The target is a head decoration protein from Oxalobacteraceae, and the binder is a nanobody. The binding site combines helices, loops and a largely nonpolar stretch of strands, bordered by charged residues. Nothing here is measured: every structure and every effect on binding is a model's prediction.

Target sequence: MTDYTKAAARADASLRRKGGLVTLRRETQPDYDPGTGGPVPGTGGQADYIGTGVKLNYNQDDIDGTLIKQGDQQLLLSPLQRDGTKMPTPSTSDTVLIGAKAYTIADVINLEPTDVALLYTLQLRGV

Starting nanobody: EVQLVESGGGLVQAGGSLRLSCVASGINLRSRLLAWYRQPPGNERDWVATIFRDFIIYADSVKGRFTVSRDNAKNTLYLQMNSLEPEDTATYYCWDFRNKIWGQGTLVTVSS

Folding the sequences together gives this model.
């Protein structure tokens, strides 16, 4: 079995040299308690995963008005969080925070030759 | 209608070099996550290298010997293979992660 852990570490190192702090924000809905008619305490919430990424503009020829829209940006996201743990695979329901700005995720394309992610590419859209 | 066509394979002696090409039609390669994979005879396809914009990542087995590049004007992905070893014998494929299509592949045979 080929082990891609070293390749993931090299991708992370490269992104740390060229990029900056990126937060992947994931929200989970609280469980419902039919007895109270409200949320179960201690369930659901917000998780932040702090990683490294490079934000890039699409070229004019990439923009087609359907899949890739004017104003969309690409994000190259490290497979590792800044503490060295795995960056969870992003989904289109997550939010990306870079500085003071928030972005929705229109698409995610993963480089995962095995179950080890080597790189994530995200299509970002402003909120 | 998206198509990837690999070429440049052949028979080469150990220590030699080859350059593979992958010509794309129906898509623009500029801002795509692209990869080279290879399938040794009787084995599964293995990841070789990936390019996204200026970011390139290589598998450990080829790092330092292989170089990926892209010519946007020709819509072509390249794999320069140097210091070839018999273990590099495989059919080489290019891959576009968005459209999830393979080309027909190009056979590289490295003789000792």
């Amino acid at each position: 079995m080929t082990d891609y852990t070293k390749a993931a570490a090299r991708a992370d190192a490269s992104l740390r040299r060229k990029g900056g702090l990126v937060t992947l924000r994931r929200e989970t809905q609280p469980d419902y308690d039919p007895g109270t008619g409200g949320p179960v305490p201690g369930t659901g919430g917000q998780a932040d995963y702090i990683g490294t990424g490079v934000k890039l503009n699409y070229n004019q020829d990439d923009i087609d008005g359907t899949l890739i829209k004017q104003g969309d940006q690409q994000l190259l996201l490290s497979p590792l969080q800044r503490d060295g743990t795995k960056m969870p695979t992003p989904s289109t329901s997550d939010t990306v925070l870079i500085g003071a700005k928030a972005y929705t995720i229109a698409d995610v394309i993963n480089l995962e030759p095995t179950d080890v992610a080597l790189l994530y590419t995200l299509q970002l859209r402003g909120v | 209608e998206v198509q990837l066509v690999e070429s440049g394979g052949g028979l080469v002696q150990a220590g030699g070099s080859l350059r593979l090409s992958c010509v794309a039609s129906g898509i623009n390669l500029r801002s795509r996550l692209l990869a080279w994979y290879r399938q040794p005879p009787g084995n599964e396809r293995d990841w070789v290298a990936t390019i996204f914009r200026d970011f390139i990542i290589y598998a450990d087995s080829v790092k330092g010997r292989f170089t990926v590049s892209r010519d946007n004007a020709k819509n072509t992905l390249y794999l320069q293979m140097n210091s070839l070893e018999p273990e590099d014998t495989a059919t080489y494929y290019c891959w576009d992660f968005r459209n999830k299509i393979w080309g027909q592949g190009t056979l590289v045979t490295v003789s000792s």

Numbering is sequential along each chain and follows no antibody scheme. Each round makes its swaps in the working design, the best nanobody so far, and is compared with it.

## Round 1: Position 97

Problem: With tryptophan in place of Phe97 in CDR3, does the nanobody hold the target more tightly?

Solution: Seemingly not; its predicted grip loosens. Phenylalanine rests against the target's Ile109 and Leu111, while tryptophan keeps only Leu111. The binder's Ser31 also loses its backbone hydrogen bond to the target's Gln74, so the larger ring may crowd the interface. Phe97 stays.

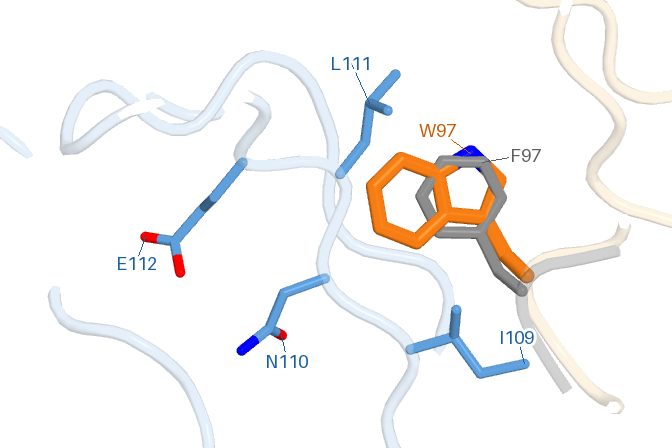
Tryptophan (new, orange) replaces Phe97 (old, gray) near Ile109 and Leu111 (target, blue). Here and below, any dashes link polar atoms that lie close in one sampled model; the description keeps to bonds found in a majority of the models.

## Round 2: Position 57

Problem: Does arginine in place of Ile57 in CDR2 make a weaker binder?

Solution: Yes, far weaker in the prediction. Isoleucine sits against the target's Ala11 and Leu119. With arginine, no reliable binding arrangement emerges, perhaps because this nonpolar spot cannot accommodate a long, charged side chain. Ile57 stays.

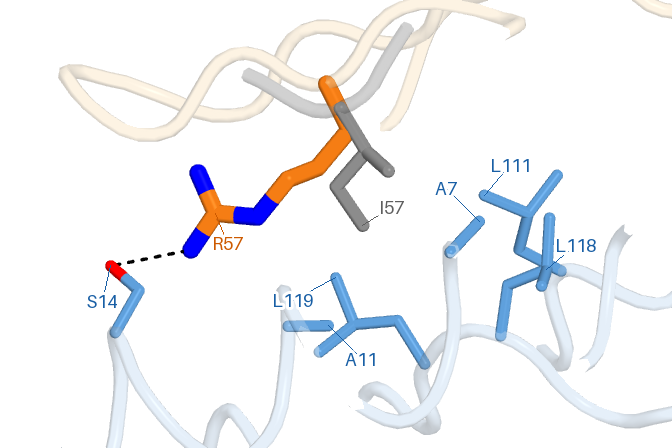
Arginine replaces Ile57 near the target's Ala11 and Leu119.

## Round 3: Position 52

Problem: With glutamine in place of Phe52 in CDR2, does binding go down?

Solution: Yes, predicted binding falls. The ring covers the target's Gln74, Leu76 and Thr121. Glutamine keeps Leu76 and hydrogen-bonds to Thr121, but the binder's Ser31 and Arg53 lose their hydrogen bonds to Gln74. A polar group here apparently costs more than it brings, so Phe52 stays.

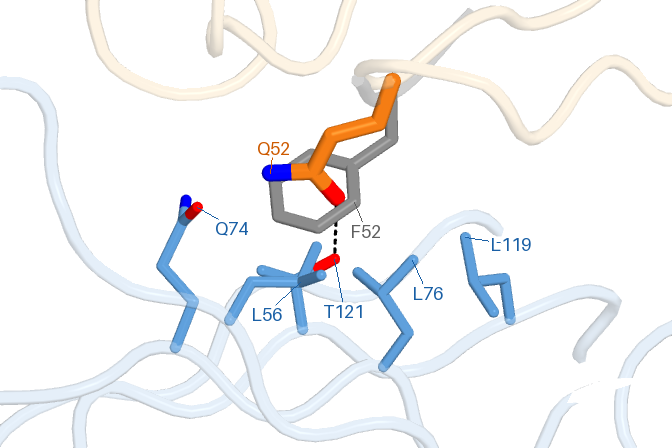
Glutamine replaces Phe52 near the target's Gln74, Leu76 and Thr121.

## Round 4: Position 55

Problem: Does serine in place of Phe55 in CDR2 lose or gain affinity?

Solution: It loses predicted affinity. Phenylalanine lies against the target's Leu15, Lys18, Val54 and Leu76, whereas serine only grazes the target's Leu56, and the nanobody docks differently. The ring probably anchors this loop, and it stays.

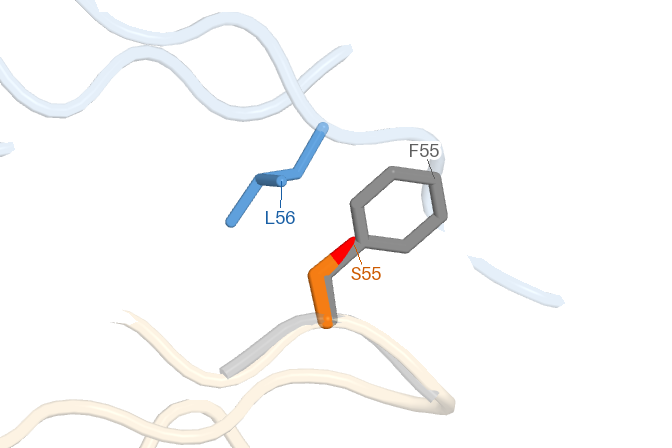
Serine replaces Phe55 near the target's Leu56, with the old binder laid onto the new pose.

## Round 5: Position 30

Problem: Is the variant with glutamine in place of Arg30 in CDR1 worse at binding?

Solution: No, it is predicted to be about equivalent. Arginine touches the target's Asn59 and forms a salt bridge with its Asp61; glutamine just brushes Asn59. That bridge seems dispensable, though new contacts elsewhere may compensate. Without a gain, Arg30 stays.

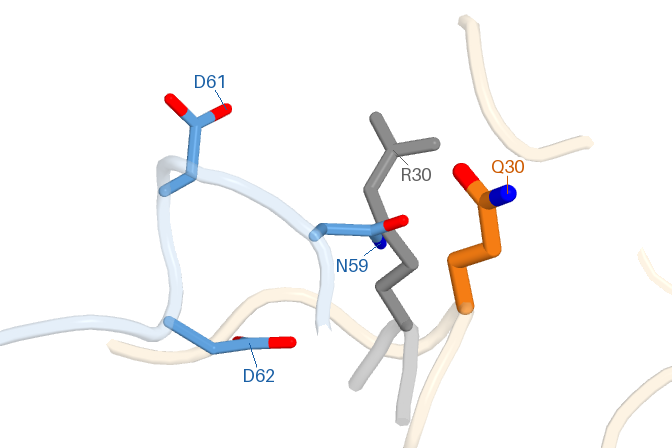
Glutamine replaces Arg30 near the target's Asn59 and Asp61.

## Round 6: Position 58

Problem: What happens to binding with phenylalanine in place of Tyr58, in the nanobody's CDR2?

Solution: Predicted binding stays about level. Both residues hydrogen-bond to the target's Arg10 through their backbone, which may explain why the hydroxyl is not missed. The working design keeps tyrosine.

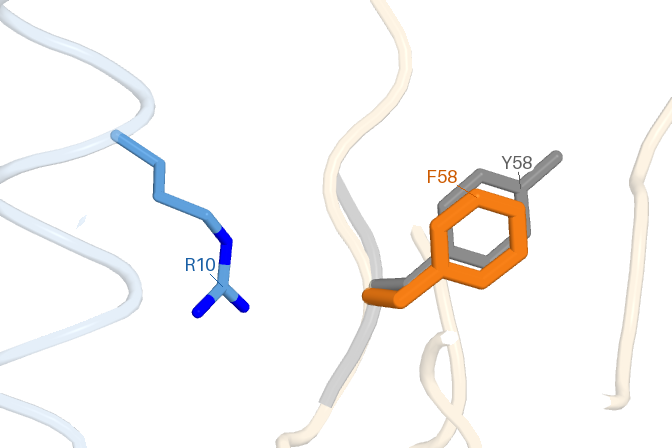
Phenylalanine replaces the binder's Tyr58 near the target's Arg10.

## Round 7: Positions 33 and 58

Problem: With isoleucine in place of Leu33 in CDR1 and histidine in place of Tyr58, does the nanobody hold on more tightly?

Solution: Seemingly not; its modelled grip loosens. Leucine spans the target's Ile109, Leu111 and Thr121, but isoleucine, branching nearer the backbone, misses Leu111. Histidine preserves the backbone bond to the target's Arg10. The lost packing is a plausible cause, but the swaps cannot be separated, and neither is kept.

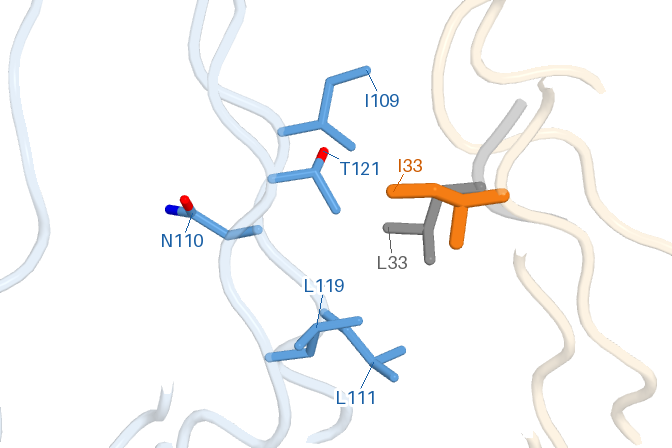
Isoleucine replaces Leu33 near the target's Ile109, Leu111 and Thr121.

## Round 8: Position 28

Problem: Does leucine in place of Asn28 in CDR1 weaken the binder?

Solution: No, predicted binding is essentially unchanged. Asparagine skims the target's Asp61 and Asp62, and leucine settles against Asp61. A nonpolar side chain presumably gains little from an acidic neighbor. Asn28 stays.

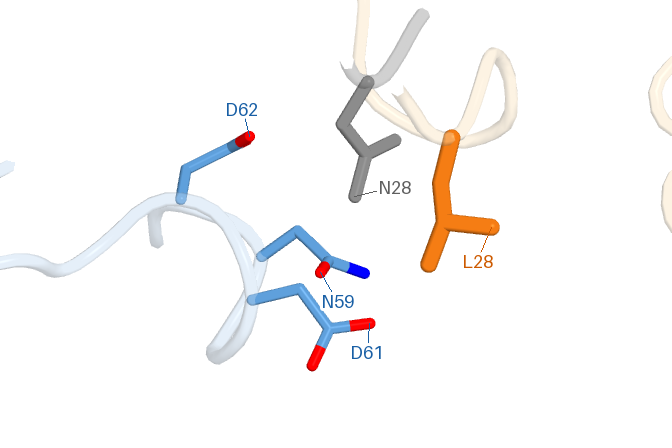
Leucine replaces Asn28 near the target's Asp61 and Asp62.

## Round 9: Position 57

Problem: With leucine in place of Ile57, does binding go down?

Solution: No, predicted binding goes up instead. Isoleucine meets the target's Ala11 and Leu119; leucine gives up Leu119 but reaches Ala7, Arg10 and Leu118 as well as Ala11. The two are equal in size, so leucine's shape probably fits better between helix and strand. Leu57 enters the working design.

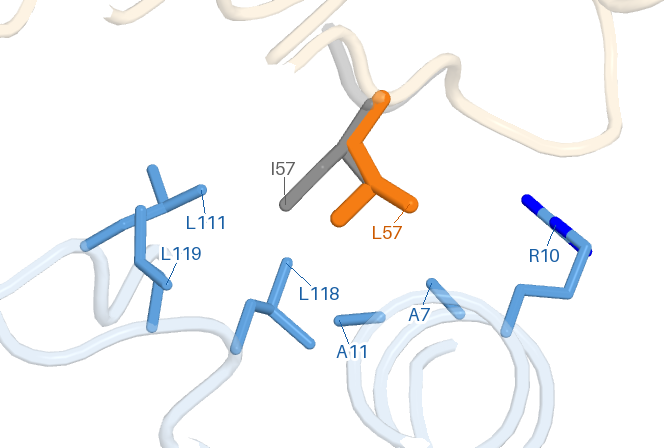
Leucine replaces Ile57 among the target's Ala7, Arg10, Ala11 and Leu118.

## Round 10: Position 98

Problem: Does leucine in place of Arg98 in CDR3 lose or gain affinity?

Solution: Predicted affinity is lost. Arginine leans on the target's Ile109, while leucine meets its Ile68 instead, and the binder's Ser31 loses a hydrogen bond to the target's Asp62. Leucine may lack the reach this position needs. Arg98 stays.

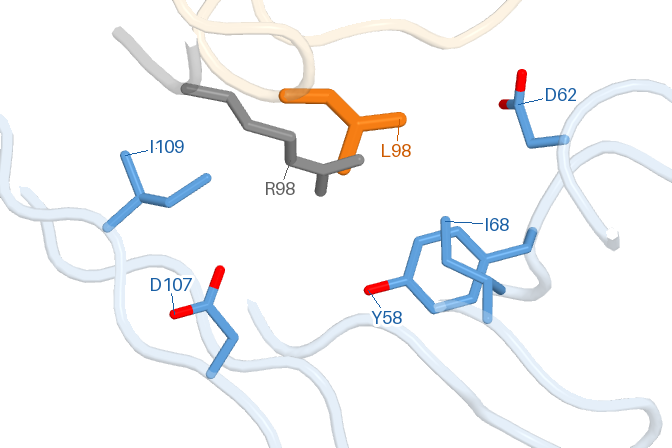
Leucine replaces Arg98 near the target's Ile68 and Ile109.

## Round 11: Positions 55 and 98

Problem: Is the variant with tyrosine in place of Phe55 and serine in place of Arg98 worse than the working design?

Solution: Yes, it is predicted to bind worse. Phe55 now touches the target's Ala11, Leu15, Leu76 and Leu119, of which tyrosine retains only Leu76, perhaps because its hydroxyl suits nonpolar surroundings poorly. Serine hardly reaches the target's Ile109. Either loss could matter, and both swaps are dropped.

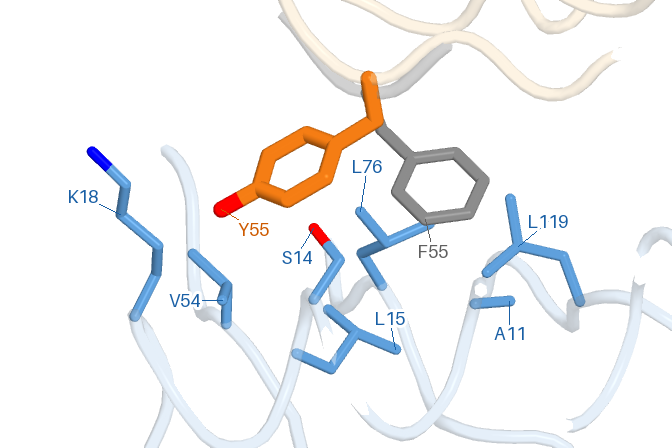
Tyrosine replaces Phe55 near the target's Ala11, Leu15, Leu76 and Leu119.

## Round 12: Position 98

Problem: What happens to binding with tyrosine in place of Arg98?

Solution: It probably stays level, according to the model. Tyrosine rests on the target's Ile109 as arginine does. Taken with the leucine result, this suggests that reaching Ile109 matters more than carrying a charge. Arg98 remains.

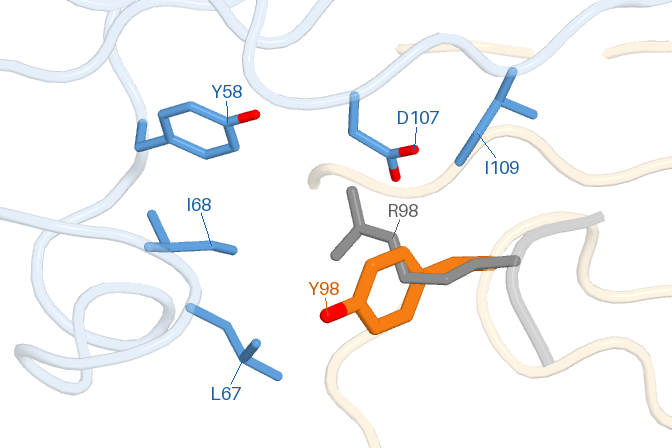
Tyrosine replaces Arg98 near the target's Ile109.

## Round 13: Positions 33 and 97

Problem: With valine in place of Leu33 and tyrosine in place of Phe97, does the nanobody hold on more tightly?

Solution: Seemingly not; its predicted grip loosens greatly. Like the residues they replace, valine touches the target's Thr121, and tyrosine its Ile109 and Leu111. The binder's Arg98 slips off Ile109, but the contacts hardly explain so large a drop or single out either swap. Neither is kept.

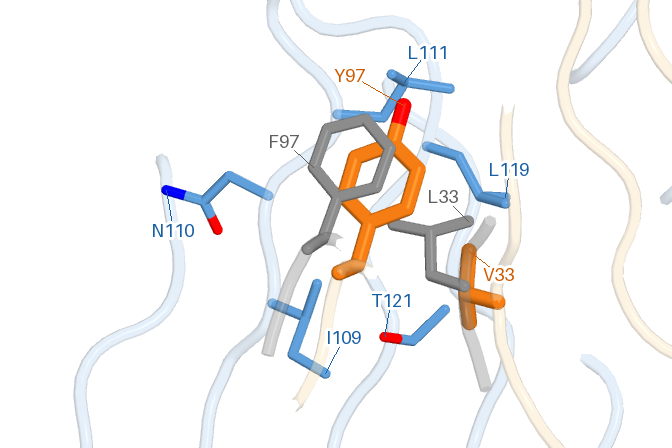
Valine replaces Leu33 and tyrosine replaces Phe97 near the target's Ile109, Leu111 and Thr121.

## Round 14: Position 97

Problem: Does glycine in place of Phe97 make a weaker binder?

Solution: No, a stronger one by prediction. The ring's packing on the target's Ile109 and Leu111 shrinks to a faint touch on Ile109. However, the binder's Trp95 now reaches Leu111, and its Trp47 gains a backbone hydrogen bond to the target's Tyr4. Removing bulk may let the neighbors settle closer, which fits the poor result with tryptophan at 97. Gly97 is carried forward.

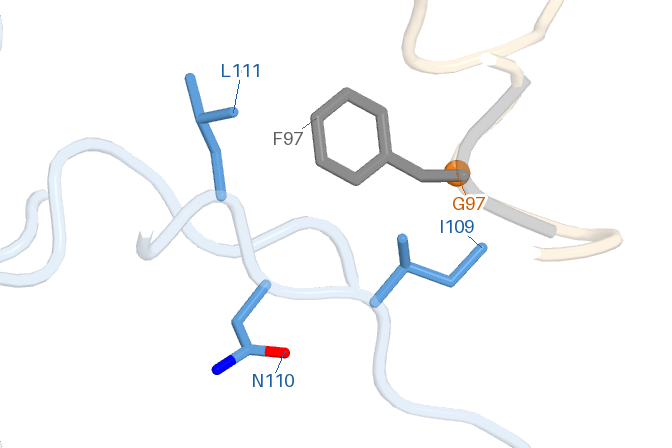
Glycine replaces Phe97 near the target's Ile109 and Leu111.

## Round 15: Positions 31 and 52

Problem: With alanine in place of Ser31 in CDR1 and valine in place of Phe52, does binding go down?

Solution: No, computed binding rises. Alanine trades serine's hydrogen bond to the target's Asp62 for packing on that residue and the target's Tyr58, keeping the backbone bond to Gln74. Valine retains the target's Leu76 while releasing Gln74 and Thr121. The binder's Arg32 gains a salt bridge with the target's Asp64 as Arg30 loses its bridge with Asp61. Smaller nonpolar residues may let the loops seat better, though neither swap can be credited alone. Both are kept.

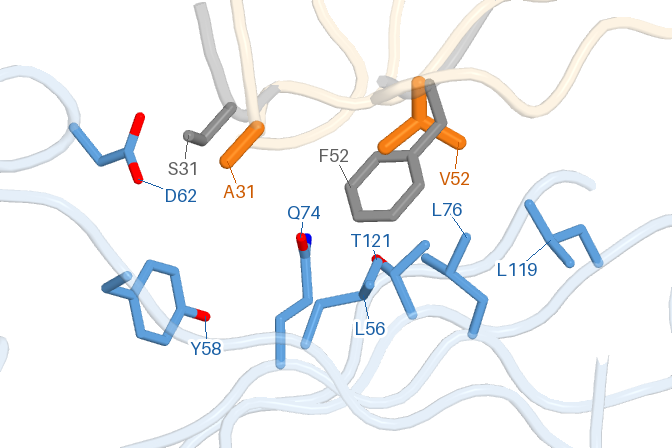
Alanine replaces Ser31 and valine replaces Phe52 near the target's Tyr58, Asp62, Gln74 and Leu76.

## Round 16: Position 31

Problem: Does proline in place of Ala31 lose or gain affinity?

Solution: Neither, in the prediction. Proline keeps alanine's packing on the target's Tyr58 and Asp62 and the backbone bond to its Gln74, so the loop seems to tolerate a rigid residue. Ala31 stays.

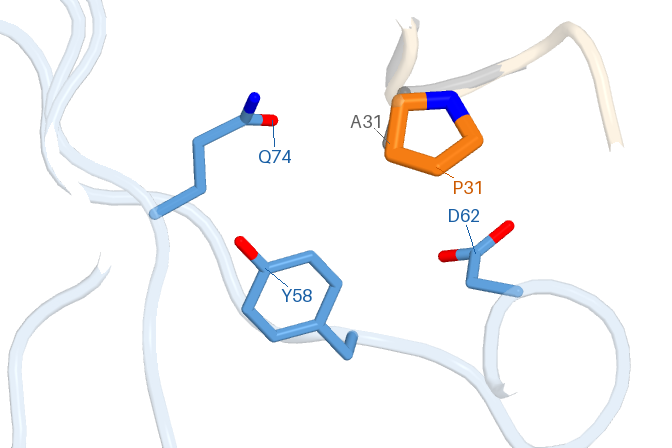
Proline replaces Ala31 near the target's Tyr58, Asp62 and Gln74.

## Round 17: Positions 33 and 98

Problem: Is the variant with serine in place of Leu33 and tyrosine in place of Arg98 worse at binding?

Solution: Yes, it is predicted to be far worse. Leucine covers the target's Ile109, Leu111 and Thr121, while serine only skims the last two, and the nanobody shifts its position. Tyrosine keeps Ile109 but lacks the hydrogen bond that Arg98 now makes to the target's Thr66. Since tyrosine alone is neutral in round 12, serine is the likelier cause, although the working design has changed since then. Both swaps are dropped.

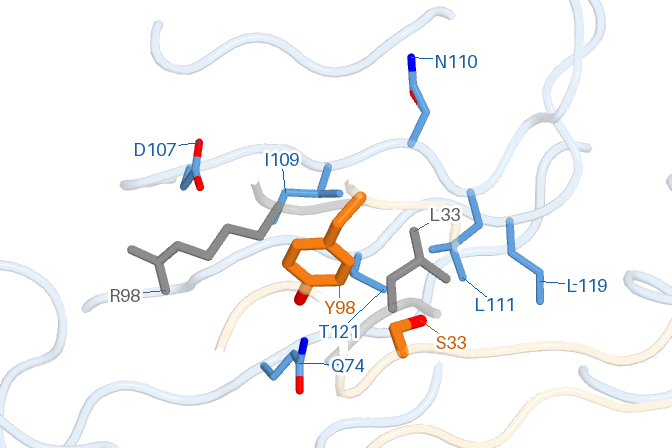
Serine replaces Leu33 and tyrosine replaces Arg98 near the target's Ile109, Leu111 and Thr121.

## What the target wants

The best design is that of round 15, with Ala31, Val52, Leu57 and Gly97. It is predicted to bind far better than the starting nanobody, with a confidently modelled interface.

Final nanobody: EVQLVESGGGLVQAGGSLRLSCVASGINLRARLLAWYRQPPGNERDWVATIVRDFILYADSVKGRFTVSRDNAKNTLYLQMNSLEPEDTATYYCWDGRNKIWGQGTLVTVSS

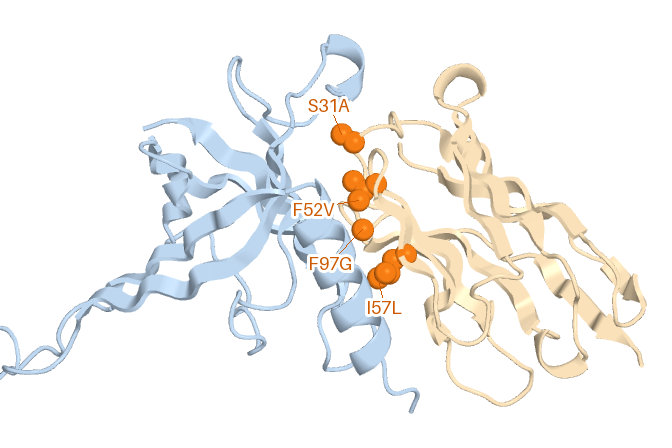
The final complex shows the target in pale blue, the binder in pale orange and the changed side chains as orange spheres.

The predictions favor nonpolar side chains of well-matched shape: Leu33 on the target's Ile109, Leu111 and Thr121, Phe55 on its Leu15 and Leu119, and Leu57 between its helix and Leu118. They favor glycine at 97, Ala31 paired with Val52, and a long side chain at 98 that reaches the target's Ile109.

The binder's Trp47 on the target's Tyr4 and Leu111, Arg53 bonded to its Gln74, and Asp60 paired with its Arg10 also carry the modelled interface, though none is varied. Binder positions 28, 30 and 58 each tolerate the single swap tried there.

The predictions disfavor arginine at 57, glutamine at 52, serine at 55, tryptophan at 97 and leucine at 98. Every variant that replaces Leu33 also fares worse, though always alongside another swap.